The target is a putative bacterial pterin-4-alpha-carbinolamine dehydratase, and the starting design is a 94-residue minibinder. All structures and outcomes here come from computation, not from experiment.

Target sequence: MVGRRGQEGAMAADEDTIEPPHGWELTGDRLHRELEFADFTEAFAFMTRVAAEAERMDHHPDWSNSYNTVTIDLVSHDAGGLTSRDQALAEAINSLVDAPDDV

Starting design: SSSPRVEIGKAGERYYMLLGYSSNGYVNYYMPAGPPLPDQEKIDRLFEEFEKKYEELLAAKDPAERKRLRREALDIAVKIVDAIEEAERKERAQ

Computed backbone of the complex, before any changes:
Amino acid sequence: MVGRRGQEGAMAADEDTIEPPHGWELTGDRLHRELEFADFTEAFAFMTRVAAEAERMDHHPDWSNSYNTVTIDLVSHDAGGLTSRDQALAEAINSLVDAPDDV
Amino acid sequence: SSSPRVEIGKAGERYYMLLGYSSNGYVNYYMPAGPPLPDQEKIDRLFEEFEKKYEELLAAKDPAERKRLRREALDIAVKIVDAIEEAERKERAQ
């Protein structure tokens, strides 16, 4: 993740009007989230579900996993910053995080 | 490449799932072989379905067909993780 907020004074108005979806942090020109699961199996199942959504949306996260932790950055590399596709994927991820367990 | 990749397979008696991301990294995972879970036969069939779909994807040349096959392979991967989670819940309830 790149912290570019301080150098982006001319673009602050656009970034200041962007409200990140619940659970996401606007960090530089990216949406950032860190998630912690009970164990690796749950983290991996979550990542698998996100991958399926990203493929349907043709928009993919920049992410990593360490045991039970998943770190996600959303940015549109083609646009050099955030687009509505990043917001849509963040909301899709929120739906996966907020979904009730399928007991 | 910046596209994530999903690979599920079997190496010896172990299942593994691999999620790639960005050109700079991979997440590698082998699901360890343990005692059979409840409904293991269903889980094994889903892995076979995934492997067959993945082979079709590797052989496909048409971009639209490859995109469809990739979606279908990922849908099977979700069914696999669902089945494993359900089997683990049944085991804990015993």

The binder meets the target with a sheet and a helix. On its second strand, M17 and L19 rest against target F44, and Y21 against target W63. On its third, V27 touches target M47 and N65, while Y29 covers target F40 and F44.

The binder's second helix lays L74, V78 and V81 along a target helix, from A45 to E55. Salt bridges flank this nonpolar stripe: binder R70 pairs with target E55, binder D75 with target R56, and binder D82 and E85 with target R49. This design is the first incumbent, the best so far, which each round's edits are made on and judged against.

If the incumbent acquires L19M, which way does binding move? Probably nowhere, as the prediction stays about level. The binder shifts, and the longer, more flexible methionine lies against target A51, whereas leucine lies against F44. One nonpolar contact seems to stand in for another, and the incumbent stays.

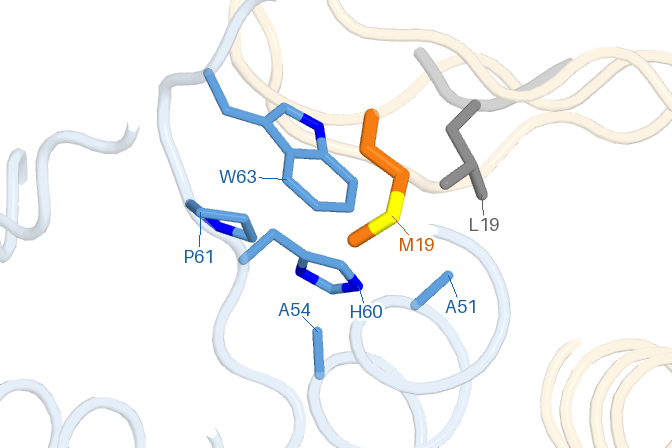
L19M near target A51, H60 and W63, with the old binder laid onto the new pose, the old side chain gray, the new one orange and target residues blue. The close-ups each come from a single predicted structure, whose polar contacts are dashed; only those that persist from model to model count as bonds in the text.

Is Y29V/R70Y/E85W likely to harm binding? Yes, the predicted harm is large. The variant has no reliable placement on the target, so its contacts are unknown. The edits remove the binder's ring over target F40 and F44, along with the charges that pair with target E55 and R49. Any of these losses could contribute.

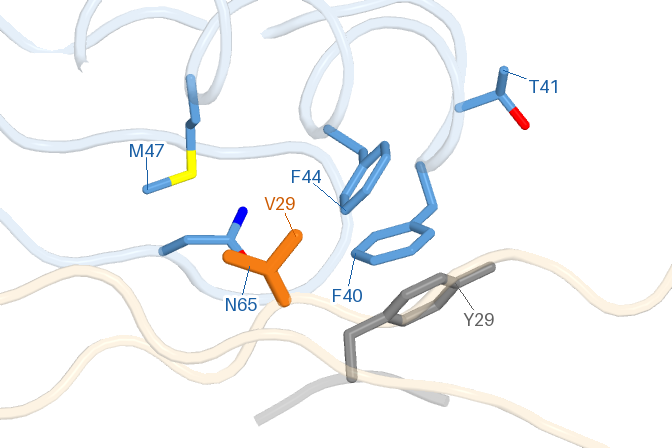
Y29V beside target F40, T41 and F44.

Does L74Q/E85D/E88A weaken or strengthen the association? It is predicted to weaken it greatly, leaving no dependable pose. In the incumbent's second helix, L74 nestles against target A51, A52 and E55, a spot that may suit polar glutamine poorly. Aspartate at binder position 85 keeps the charge but has less reach toward target R49, while binder E88 only grazes target T41. The effects cannot be separated.

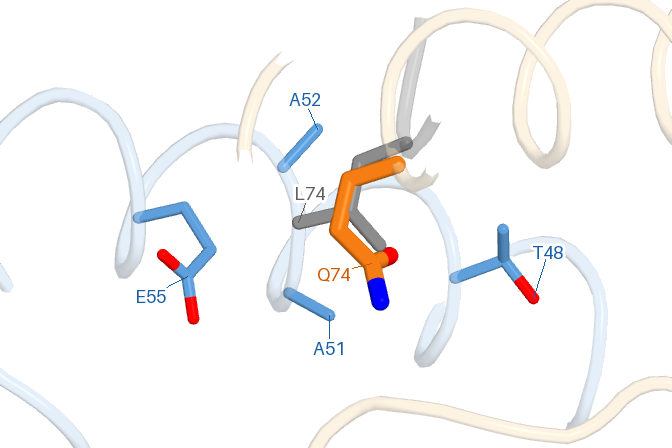
L74Q among target A51, A52 and E55.

Would you expect R71D to help the binder engage? No, it is expected to hinder engagement, and the docking becomes uncertain. Binder R71 leans on target E55 and R56 and hydrogen bonds to the backbone of R56. Aspartate is shorter, cannot donate that bond, and may be repelled by target E55.

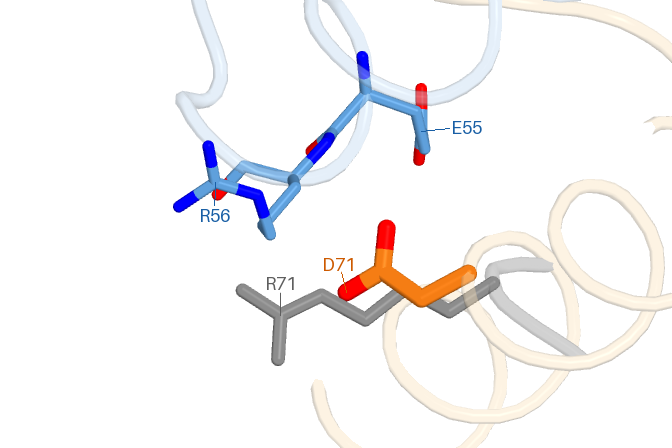
R71D next to target E55 and R56.

Is V78A/D82Q/E85P worse at binding than the incumbent? Yes, it is computed to be far worse, with no settled placement. Alanine trims the binder side chain that meets target T48 and R49, and the other edits remove the acids that pair with R49. Proline may also distort the binder's helix, so this round has several plausible causes.

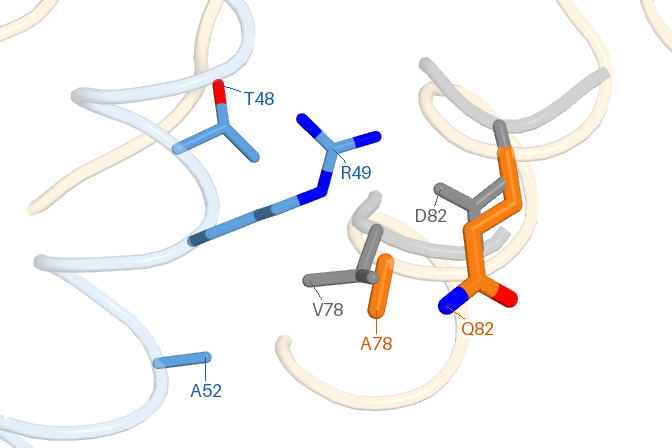
V78A and D82Q near target T48, R49 and A52, with the variant laid onto the earlier design's pose.

Suppose the incumbent takes V78M alone: where does binding go? Downward, according to the prediction, and no trustworthy pose emerges. Methionine is still nonpolar, so the difficulty may be shape. Compact valine fits against target T48 and R49, where a longer chain could hold the helices apart.

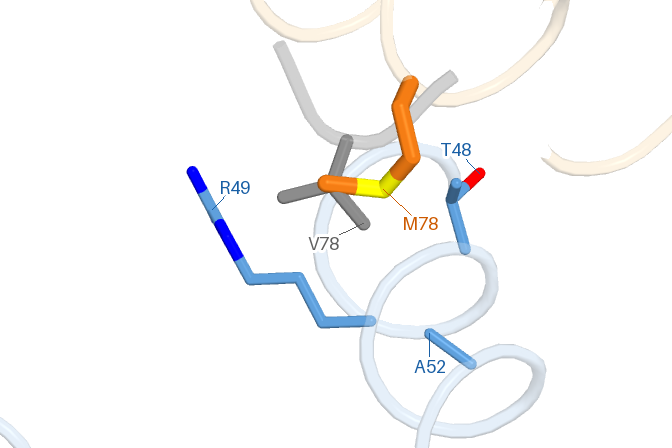
V78M facing target T48, R49 and A52.

Is L18F/Y21L/R89T likely to be harmful? No, it is predicted to be about neutral, and the incumbent stands. The binder repositions, and L21 lacks the tyrosine's contact with target W63. Binder position 18 has no lasting target contact either way, and T89 gives up only arginine's faint brush with target D102 and V103. The Y21 ring appears dispensable in this combination.

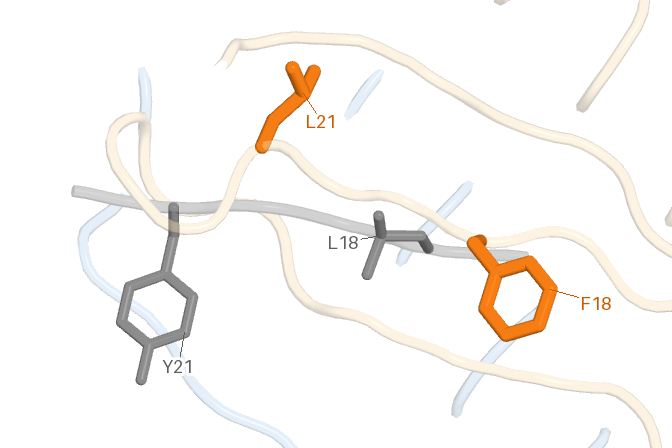
Y21L and L18F, with the old binder laid onto the new pose and no target residue close enough to draw.

Does M17P loosen or tighten the association? Neither, in the prediction, so it is not kept. Binder position 17 exchanges its packing against target F44 for a backbone hydrogen bond to target T48. The pose moves, and binder L19 and Y29 also leave F44. Proline usually suits a strand poorly, but the new arrangement may compensate.

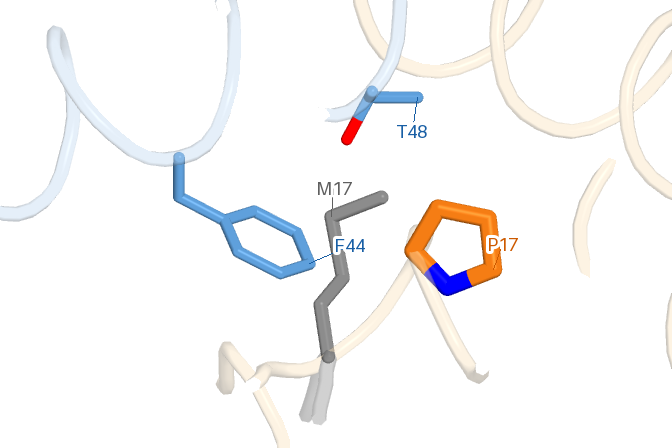
M17P near target F44 and T48, with the old binder laid onto the new pose.

Should M17L help the binder engage the target? No, modelled engagement is about the same, and the incumbent remains. Leucine does not hold methionine's contact with target F44, but binder N28 and Y30 now reach that ring, while binder Y21 leaves target W63. Together with the proline result, this suggests that methionine itself is not essential here.

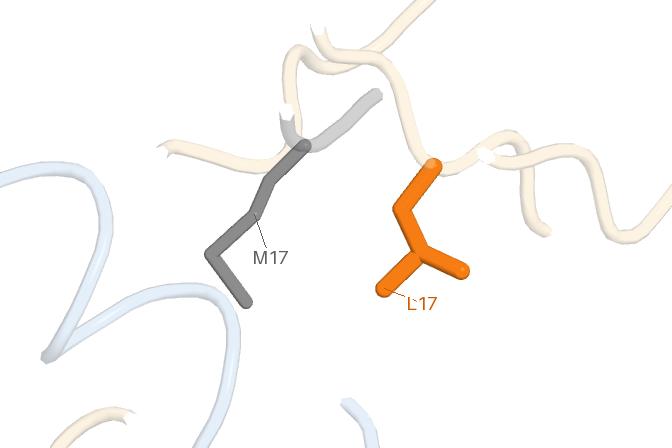
M17L, with the old binder laid onto the new pose and no target residue within drawing range.

Does E85P alone bind less well than the incumbent? Yes, predicted binding is worse, and the pose is unresolved. Binder E85 can no longer bridge to target R49, and proline lacks the backbone hydrogen that a helix normally uses. Either could matter. The drop is smaller than with V78A/D82Q/E85P, suggesting that at least one of those other edits adds a cost.

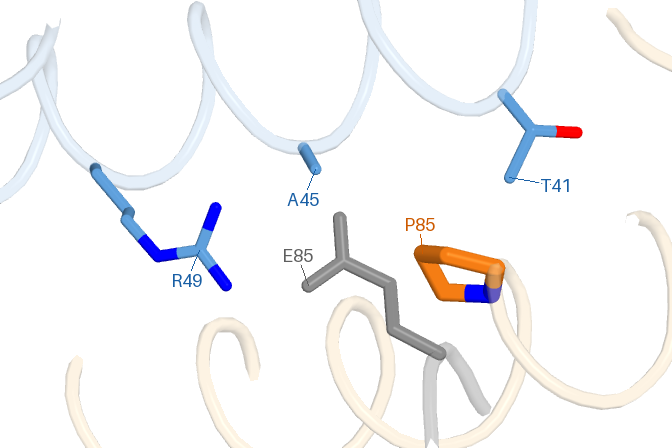
E85P beside target T41, A45 and R49.

If the incumbent gains S22N/Y29F/R70L, which way does binding go? It is predicted to fall, with no clear placement on the target. Binder S22 only skims target D62. Phenylalanine keeps the ring that meets target F40 and F44 but drops the hydroxyl, and leucine cannot form a salt bridge with target E55. The lost charge is a reasonable suspect, though this round does not isolate it.

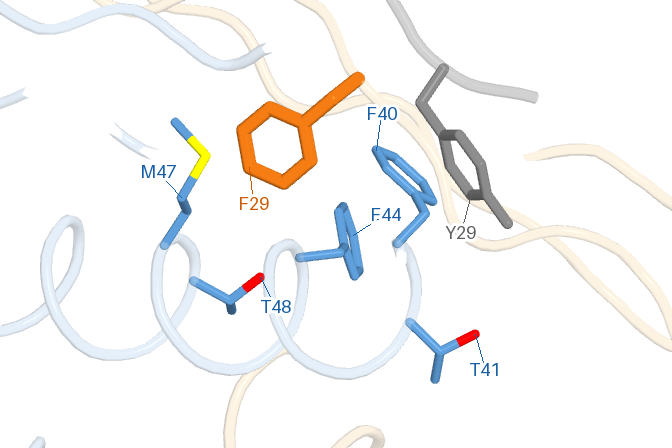
Y29F among target F40, T41 and F44.

Is V6A/A77E/V81I likely to hurt binding? Yes, harm is predicted, and the new contacts cannot be assigned. Binder V81 fits against target A45 and T48, and binder A77 lies at the fringe of T48, so larger side chains might crowd the seam between the helices. V6, on the binder's first strand, has no regular target contact, but shrinking it could loosen the fold.

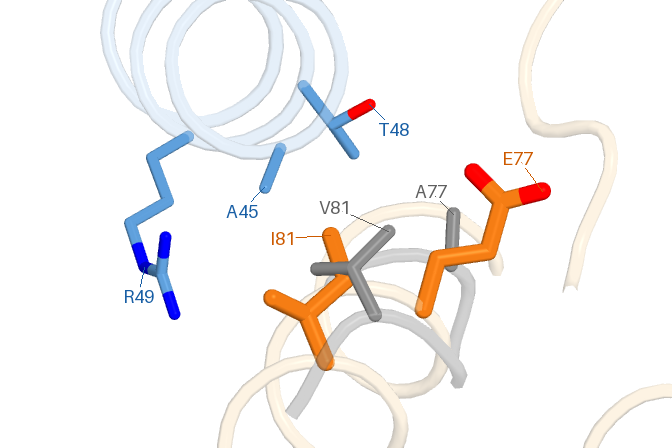
V81I and A77E opposite target A45, T48 and R49.

Does R5F/G20L/E88T weaken or strengthen the association? It strengthens it greatly in the prediction, and this variant becomes the incumbent. Direct contacts do not explain the gain: none of the new residues consistently touches the target, and of the old ones only E88 brushes target T41. Replacing flexible glycine and adding nonpolar bulk on the first and second strands may firm up the binder's sheet, but no single edit can take the credit.

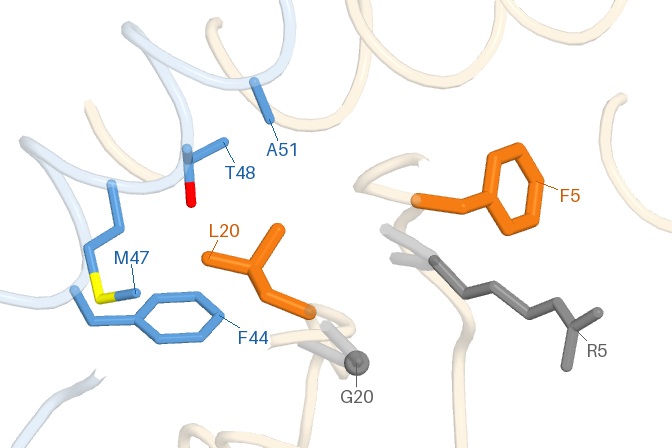
G20L and R5F with target F44, M47, T48 and A51, the old binder laid onto the new pose.

Would you expect M31E to help this new incumbent? No, it is expected to hinder binding and is dropped. Neither residue at this binder loop position keeps in touch with the target, so the contacts offer no explanation. The pose does shift, perhaps because a charge in place of a nonpolar side chain disturbs the binder's own packing.

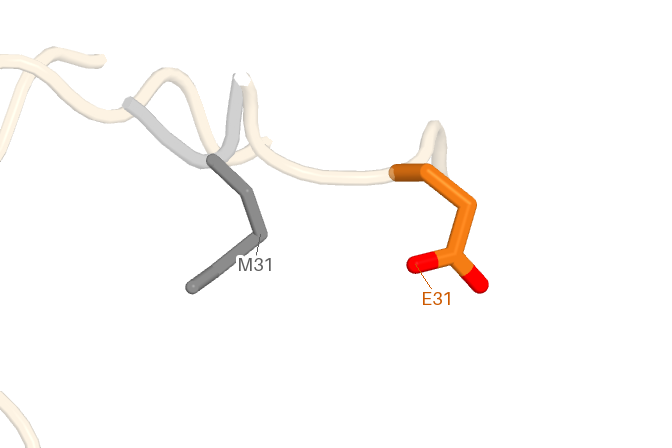
M31E, with the old binder laid onto the new pose and no target residue near enough to show.

Is the S3P variant worse at binding than the incumbent? No, it is predicted to be better, and it takes over as incumbent. Serine in this binder loop has no stable target contact, whereas proline sits against target H60. Binder Y21 also gains target M47 and S64, while binder V27 lets go of M47. Proline's rigid ring may both supply a packing surface and steady the start of the chain.

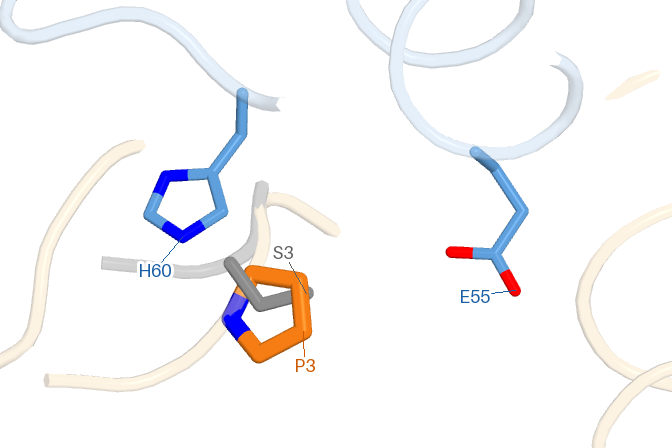
S3P near target E55 and H60.

If the incumbent acquires R70I, where does binding move? Sharply downward in the prediction, so the edit is discarded. Isoleucine still touches target E55 but cannot form arginine's salt bridge. The pose slips: binder Y21 loses target M47 and its backbone hydrogen bond to target W63, and binder V27 loses target F40. The charge pair may therefore help align the whole interface, which fits the poorer predictions for the variants containing R70Y and R70L.

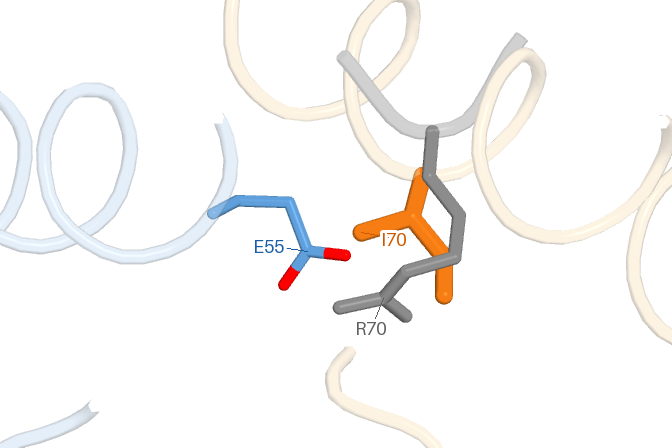
R70I beside target E55.

The best design overall carries S3P/R5F/G20L/E88T and is predicted to bind far better than the start, with a confidently modelled interface.

Final design: SSPPFVEIGKAGERYYMLLLYSSNGYVNYYMPAGPPLPDQEKIDRLFEEFEKKYEELLAAKDPAERKRLRREALDIAVKIVDAIEEATRKERAQ

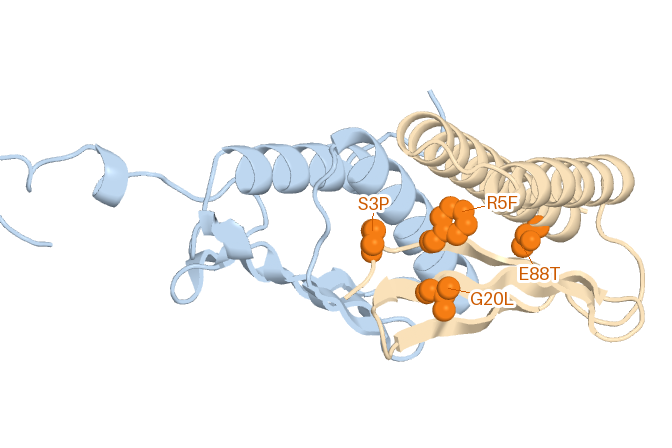
The whole final complex, with the target pale blue, the binder pale orange and side chains that differ from the start as orange spheres.

What does this target want from a binder? The predictions favor a nonpolar stripe of modest size along the binder's helix: L74 against target A51 and A52, V78 against T48 and R49, and V81 against F44, A45 and T48. Around it they favor complementary charges, most clearly binder R70 at target E55, with R71 alongside, and binder D82 and E85 at target R49. The final model also pairs binder K67 with target D58 and binder R92 with target D39, though no round tests either.

On the sheet, the favored design covers target F40, F44, M47 and W63 with nonpolar and aromatic side chains at binder positions 17, 19, 21, 27 and 29, and Y29 hydrogen bonds to target T41. Positions 17, 19 and 21 show some tolerance in the starting design. The predictions also favor binder P3, which joins P4 against target H60, and F5, L20 and T88 as a set. They argue against removing or reversing the helix's paired charges, lengthening V78 to methionine, putting proline at binder position 85, or placing glutamate at binder position 31.